# Substitutions in an antibody Fv against a DUF2922 protein

The starting design was an antibody Fv modelled against a DUF2922 domain-containing protein from Bacillaceae, with its loops lying across a helix and the neighbouring strands.

Target: MKTLELQFLTQDNKTVRVAVDEPAEPIDTVKVKNAMAQMLGSGVLVSSSGAALSSVKGARLIEQNITEYTLA

Starting design: VH: QITLKESGPTLVKPTQTLTLTCTFSGFSRSSTLTEDSWIRQPPGKALEWLALILGGNMKSNNPSLKSRLTVTKDTSKNQVVLTMTNMDPVDTATYYCARTDLLTSDEYWGQGTLVTVSS VL: DIQMTQSPSSLSTSVGDRVTITCRASQGVEHYLAWYQQKPGKAPKLLIYEATKLQSGVASRFSGSGSGTDFTFTISSLQPEDVATYFCQQRHFGSHTFGQGTKLEIK

This is the structural model for those sequences.
Amino acid sequence: MKTLELQFLTQDNKTVRVAVDEPAEPIDTVKVKNAMAQMLGSGVLVSSSGAALSSVKGARLIEQNITEYTLA
Amino acid sequence: QITLKESGPTLVKPTQTLTLTCTFSGFSRSSTLTEDSWIRQPPGKALEWLALILGGNMKSNNPSLKSRLTVTKDTSKNQVVLTMTNMDPVDTATYYCARTDLLTSDEYWGQGTLVTVSS
Amino acid sequence: DIQMTQSPSSLSTSVGDRVTITCRASQGVEHYLAWYQQKPGKAPKLLIYEATKLQSGVASRFSGSGSGTDFTFTISSLQPEDVATYFCQQRHFGSHTFGQGTKLEIK
Repeated sequence: MKTLELQFLTQDNKTVRVAVDEPAEPIDTVKVKNAMAQMLGSGVLVSSSGAALSSVKGARLIEQNITEYTLA
Repeated sequence: QITLKESGPTLVKPTQTLTLTCTFSGFSRSSTLTEDSWIRQPPGKALEWLALILGGNMKSNNPSLKSRLTVTKDTSKNQVVLTMTNMDPVDTATYYCARTDLLTSDEYWGQGTLVTVSS
Repeated sequence: DIQMTQSPSSLSTSVGDRVTITCRASQGVEHYLAWYQQKPGKAPKLLIYEATKLQSGVASRFSGSGSGTDFTFTISSLQPEDVATYFCQQRHFGSHTFGQGTKLEIK
């Protein structure tokens, strides 16, 4: 399972994360950059502490592999 | 075909709570970065933005209505729900839901539902 | 709260004419401004986003310009199907405030 994690900085320099589950691949970094710019411009998105988003920090693709063991 | 449909009561009494549901259908991908919004328009008047939910966990509410509004999203049902408390006749309007796909820039609107608030 | 003031509130002009509608924000909104077209009984249609970018499927006679506080929407050559009410919307601050609208008619 893969997750595209979008990372923003708040005005108090804390990281806010938005997850996109099972993103379409390959990841188009130009579209991701444009989407993140639109997210900043769409309004005041706030952290749990109430601080406004100020800038893009980055984005990363996280892949998690899980092996299940049956213990009968 | 991609559609958004607003559903809920069309007549509400003053002081009651309005609950509107937006149902999304026809989207070809199950996982997108979406900004889902509620907007209203009193008859013959300007559009008024109410709230949005982005990615299921980031929210912004119209500050003039802030404590009256709750927006939630259920991705398993493809639904976004607006709850608006303490309805008043001035809240009579057509209520729209809209979706912007931030990865494609596509934007979709529902047809709107008229909610009348009167005793 | 940011107020968005459109000018004019109504406009009547001829097919083929250049149409200009302005939108002024009470404080700077950078480039986070959209223009919508709304016909009676219909949902609004997004024409321009980020002040200048044409939405997919929108005719090239529509354009937008400006940044900060002063924005302009232009129809280069008015067509009969362009009769509608036009709204600007800022998307920079908490409330995505709409302008009051401009009703466009043909003489």

Numbering is sequential along each chain, not by an antibody scheme. Binder residues are marked VH or VL, and all others belong to the target.

VH Leu33 in CDR-H1 rested against strand residue Val20 and helix residue Met39. In CDR-H2, VH Leu54 also met Met39, while VH Met58 covered Val18 and Leu45 on the strands. Along the helix, VH Leu103 in CDR-H3 touched Val32, and VL Tyr32 in CDR-L1 lay over Gly41.

All structures and outcomes here were computed, with each verdict resting on a predicted interface score rather than an experiment.

## Trial 1: VH L33D and VH S105Y

Together, VH L33D and VH S105Y gave a predicted loss. The leucine had contacted Val20 and Met39, while the CDR-H3 serine only grazed Gln38. The variant could not be placed reliably. Burying a charge among those hydrophobic residues was probably costly, but neither substitution was tested alone.

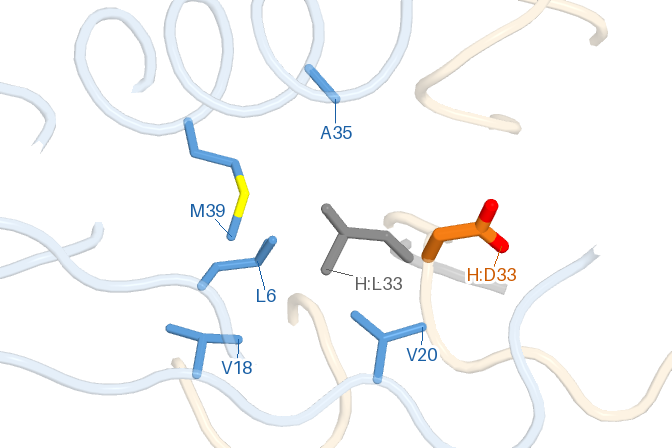
VH L33D near Val20 and Met39, with the old side chain gray, the new one orange and target residues blue. These views use one predicted model apiece and draw its polar contacts as dashes; a bond that most other predictions lack is treated as absent in the text.

## Trial 2: VL H96T

VL H96T, in CDR-L3, was inferior by the score. The histidine had brushed Ser42 at the end of the helix. Threonine may have been too short to fill that space, though no dependable pose emerged.

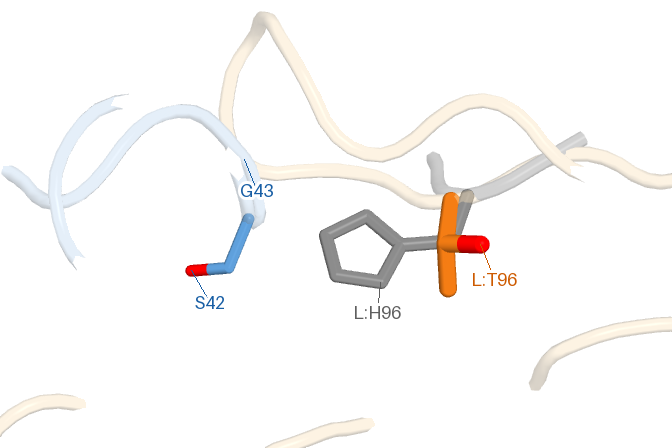
VL H96T laid onto the earlier pose, near Ser42 and Gly43.

## Trial 3: VL H92Y and VL H96Y

Pairing VL H92Y with VL H96Y left predicted affinity about level. VL Tyr92 kept a faint contact with Gly41 and also reached Ser42, against which VL Tyr96 sat more fully than histidine had. VH Met58 picked up Val44. The extra contacts brought no clear benefit, and the pair was not kept.

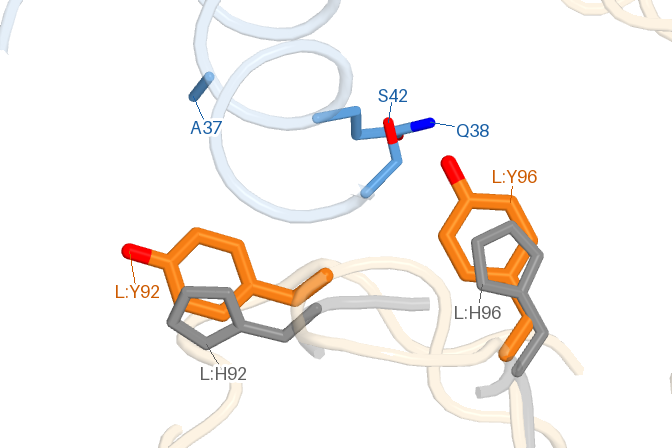
VL H92Y and VL H96Y near Ala37, Gln38 and Ser42, with the old binder laid onto the new pose.

## Trial 4: VL H96N

With VL H96N, predicted affinity was lower and the pose uncertain. Asparagine can mimic some of histidine's hydrogen bonding but has no ring. Alongside the threonine and tyrosine results, this suggested that an aromatic ring suited the space beside Ser42.

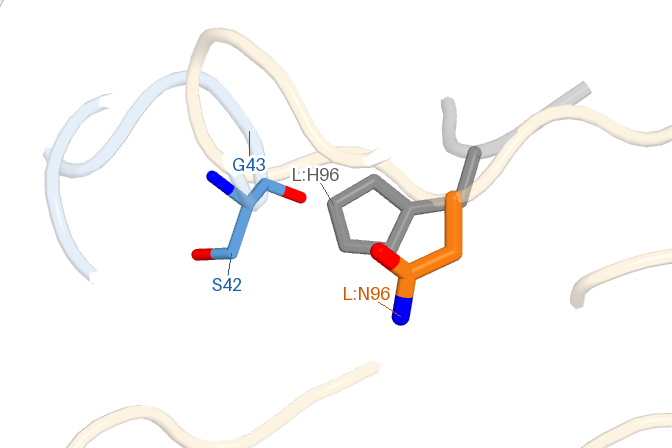
VL H96N on the earlier pose, beside Ser42 and Gly43.

## Trial 5: VH L54D

VH L54D produced a predicted loss, with no trustworthy pose. Leucine had leaned on Met39, a nonpolar partner that would probably offer aspartate little in return for shedding its water.

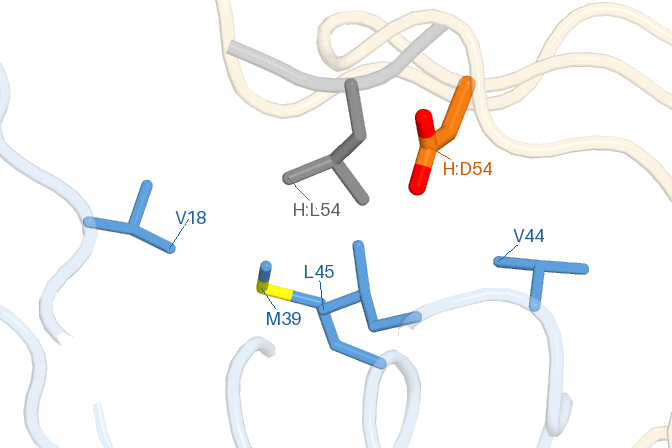
VH L54D among Val18, Met39, Val44 and Leu45.

## Trial 6: VL R91Y

VL R91Y made little difference to the score and was not retained. The CDR-L3 arginine had only skimmed Gly41 and Ser42, so its charge may have mattered little. Where the tyrosine sat remained uncertain.

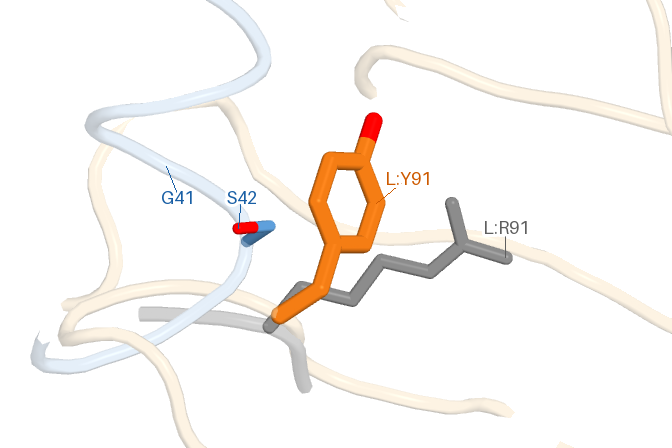
VL R91Y on the earlier pose, near Gly41 and Ser42.

## Trial 7: VL E50D and VL G94Y

VL E50D with VL G94Y roughly tied the working design and was set aside. In CDR-L2, the shorter acid gave up a marginal contact with Gln38. In CDR-L3, glycine's light touch on Val44 became tyrosine's light touch on Ser42. Such peripheral changes fitted the level result.

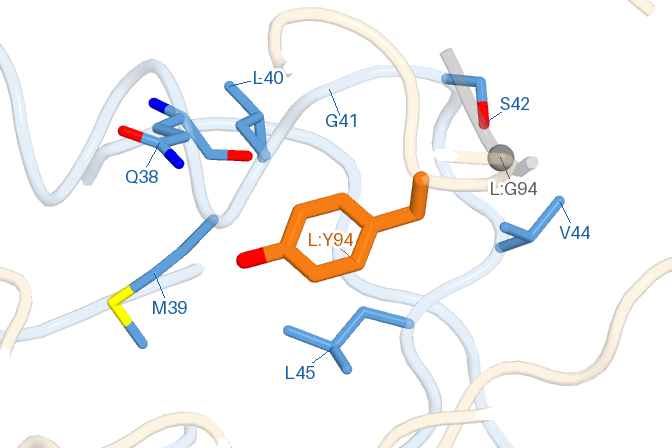
VL G94Y near Ser42 and Val44, with the old binder laid onto the new pose.

## Trial 8: VH L103V and VL G94I

The combination of VH L103V and VL G94I was inferior by the score. Valine may have fallen short of Val32, which leucine had reached, or isoleucine may have crowded the loop near Val44. The pose was unresolved, and the two effects could not be separated.

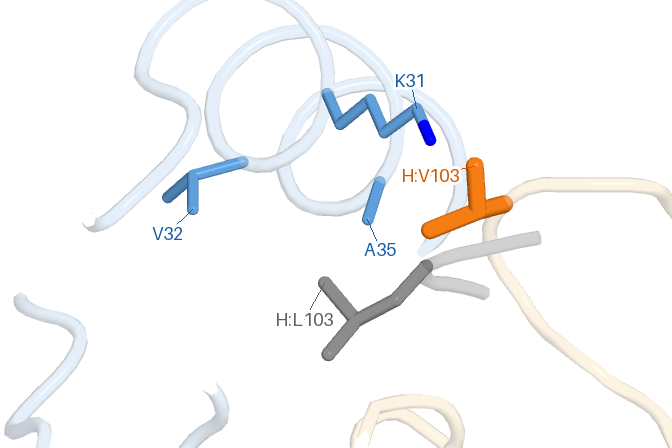
VH L103V beside Lys31, Val32 and Ala35.

## Trial 9: VH L54T

VH L54T lowered predicted affinity and left the placement in doubt. Because threonine is neutral, charge alone could not explain both losses at this position. Met39 seemed to need a sizeable hydrophobic partner.

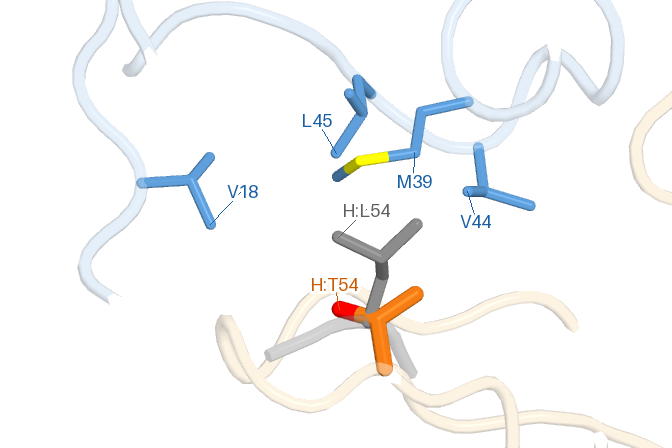
VH L54T near Met39, Val44 and Leu45.

## Trial 10: VL G94V

A predicted loss followed VL G94V. Glycine had made only glancing contact with Val44, and the variant had no reliable pose. Glycine allows backbone angles that branched valine resists, so loop shape was a plausible cause.

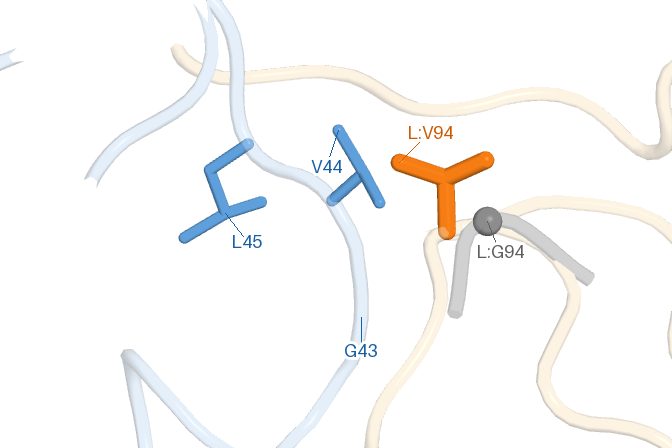
VL G94V on the earlier pose, near Gly43, Val44 and Leu45.

## Trial 11: VL G94Y

On its own, VL G94Y was inferior by the score. No convincing pose was found, and the ring may have been awkward beside Val44. The contacts did not explain why it had been tolerated alongside VL E50D.

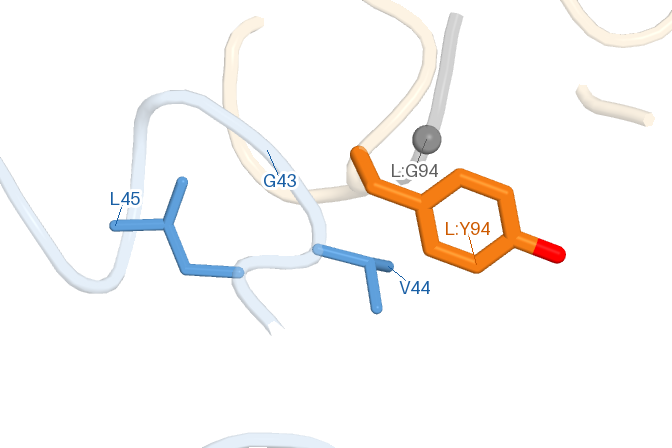
VL G94Y on the earlier pose, beside Gly43, Val44 and Leu45.

## Trial 12: VH L52Y and VL G94S

Predicted affinity was lower with VH L52Y and VL G94S, and the pose was unclear. VH Leu52 in CDR-H2 had lacked a consistent target contact, while VL Gly94 had grazed Val44. Either substitution could have disturbed its loop, so serine could not be blamed alone.

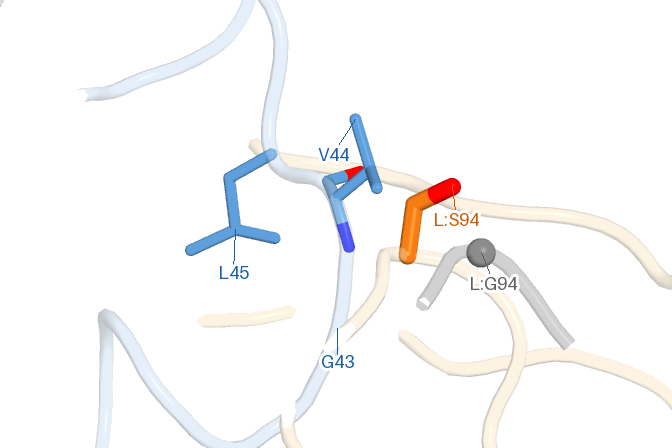
VL G94S on the earlier pose, near Gly43, Val44 and Leu45.

## Trial 13: VL G94Y and VL H96L

VL G94Y plus VL H96L brought a predicted loss. Both original residues had lightly touched the target, at Val44 and Ser42 respectively, and their replacements could not be located with confidence. Since VL G94Y was unfavourable alone, leucine's own effect stayed unknown.

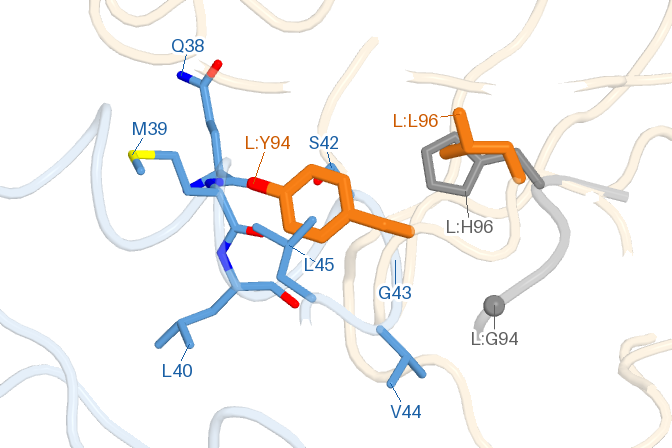
VL G94Y and VL H96L on the earlier pose, around Ser42 and Val44.

## Trial 14: VL F93G

VL F93G gave a large predicted gain and replaced the start as the working design. Phenylalanine had scarcely met Gly43, and glycine scarcely met Ser42. Next door, however, VL His92 gained a backbone-to-backbone hydrogen bond with Gly43, while elsewhere VH Met58 left Val18. Removing the ring probably let CDR-L3 settle against the turn after the target helix.

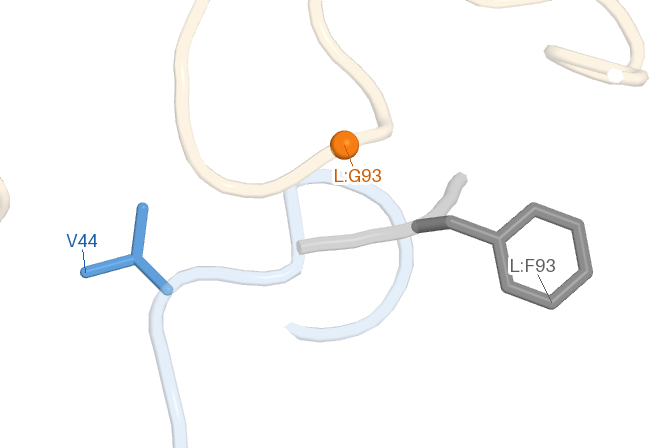
VL F93G near Val44.

## Trial 15: VH T32K

VH T32K, in CDR-H1, left the score essentially unchanged and was not carried forward. Lysine kept threonine's slight contact with Val20 and extended to Asp21 and Glu22, but only brushed them. Opposite charges that meet loosely often contribute little.

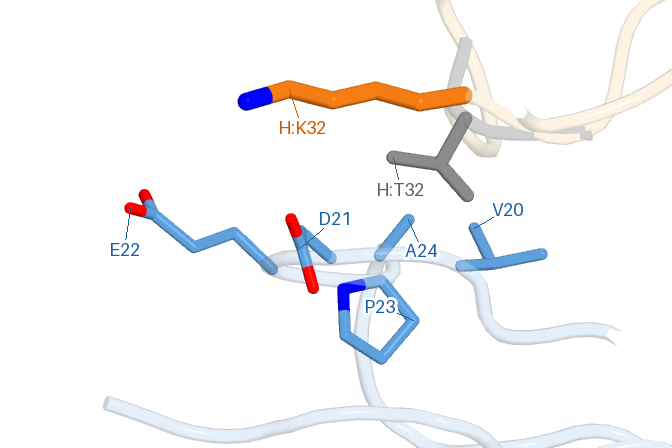
VH T32K beside Val20, Asp21 and Glu22.

## Trial 16: VL Y32S

VL Y32S scored as inferior to the working design. There, the tyrosine had covered Gly41 and hydrogen-bonded to the Ala37 backbone. Serine kept only a trace of the Gly41 contact, and VL Glu50 lost its hydrogen bond to Gln38. A helix glycine leaves a flat patch that a ring probably covers better.

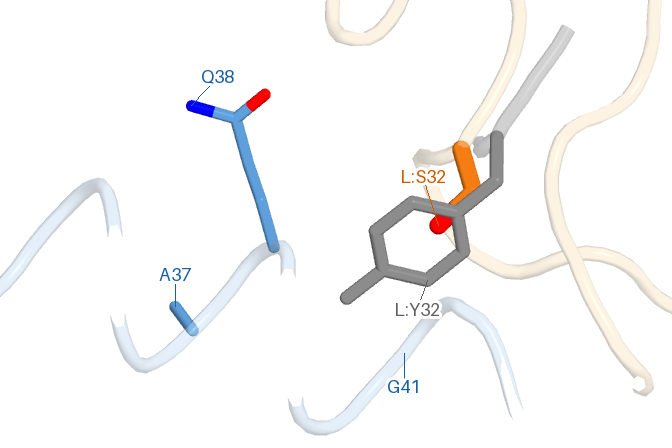
VL Y32S near Ala37, Gln38 and Gly41.

## Trial 17: VH T32G and VL Y32W

With VH T32G and VL Y32W, predicted affinity was higher, and both entered the working design. VH Gly32 grazed Val20 as threonine had. VL Trp32 gave up tyrosine's hydrogen bond but spread across Ala37, Gln38 and Gly41.

Elsewhere, VH Asn57 and VH Ser60 gained hydrogen bonds to the backbones of Arg17 and Val44 respectively, and VH Met58 reached Leu53. VH Leu52 lost a contact with Val44, and the backbone bonds from VL His92 to Gly43 and VL Gly94 to Ser42 disappeared. The broader ring was a plausible contributor, but credit belonged to the pair.

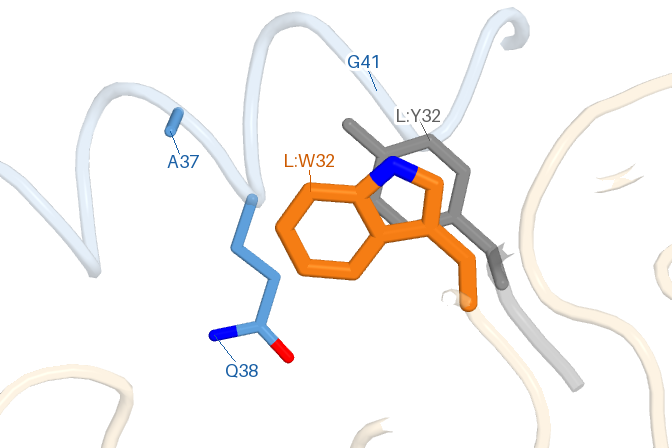
VL Y32W beside Ala37, Gln38 and Gly41.

## Trial 18: VH G55P

VH G55P was superior by the score and was kept. Glycine had made no lasting target contact, whereas proline rested on Val18, and the pose shifted. VH Leu54 and VH Met58 moved from Leu45 to Val44, and VH Asn57 exchanged its hydrogen bond to Arg17 for one to Ser47. Proline may have both added nonpolar contact and stiffened CDR-H2.

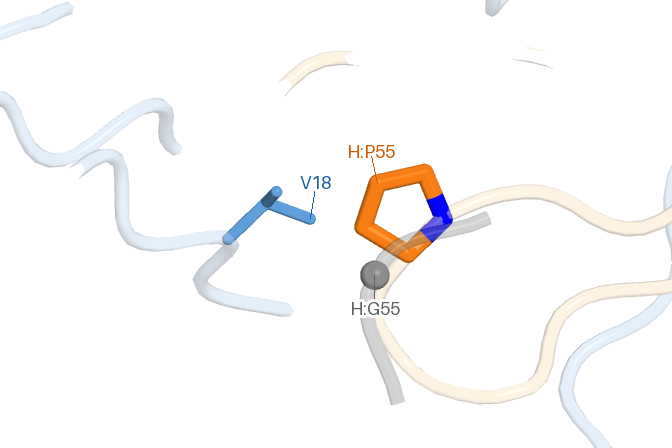
VH G55P beside Val18.

## The resulting design

The best design carried VL F93G, VL Y32W, VH T32G and VH G55P. It showed a large predicted gain over the start, and its interface was modelled with confidence.

Final design: VH: QITLKESGPTLVKPTQTLTLTCTFSGFSRSSGLTEDSWIRQPPGKALEWLALILPGNMKSNNPSLKSRLTVTKDTSKNQVVLTMTNMDPVDTATYYCARTDLLTSDEYWGQGTLVTVSS VL: DIQMTQSPSSLSTSVGDRVTITCRASQGVEHWLAWYQQKPGKAPKLLIYEATKLQSGVASRFSGSGSGTDFTFTISSLQPEDVATYFCQQRHGGSHTFGQGTKLEIK

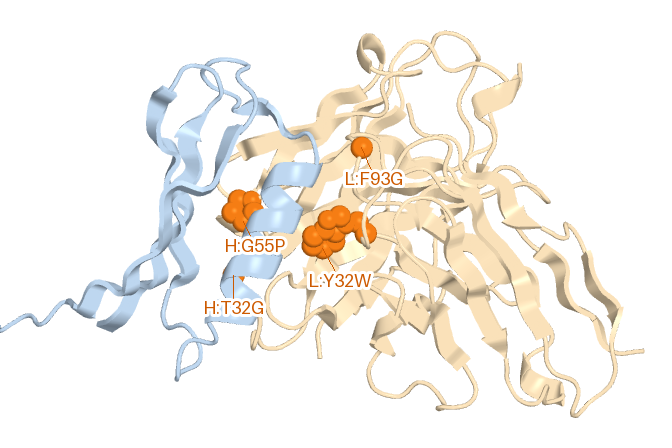
The final complex, with the target pale blue, the binder pale orange and side chains that differ from the start as orange spheres.

## What this target wants from a binder

The predictions favoured hydrophobic VH side chains across the helix and strands. In the final model, VH Leu33 met Leu6, Val20 and Met39, VH Leu54 met Met39 and Val44, and VH Pro55 covered Val18. VH Met58 lay against Val44, Val46 and Leu53. On the helix, VH Leu102 contacted Gln38 and Met39, and VH Leu103 contacted Lys31 and Val32. Hydrogen bonds joined VH Asn57 to Ser47, the VH Lys59 backbone to that of Leu45, and VL Glu50 to Asn34.

In VL, the predictions favoured a broad aromatic at position 32 against Ala37 and Gln38, glycines at 93 and 94, and a ring at 96 beside Ser42. They argued against short polar residues at VH 54, VL 32 and VL 96, against added bulk at VL 94 in most settings and, less certainly, against an acid at VH 33.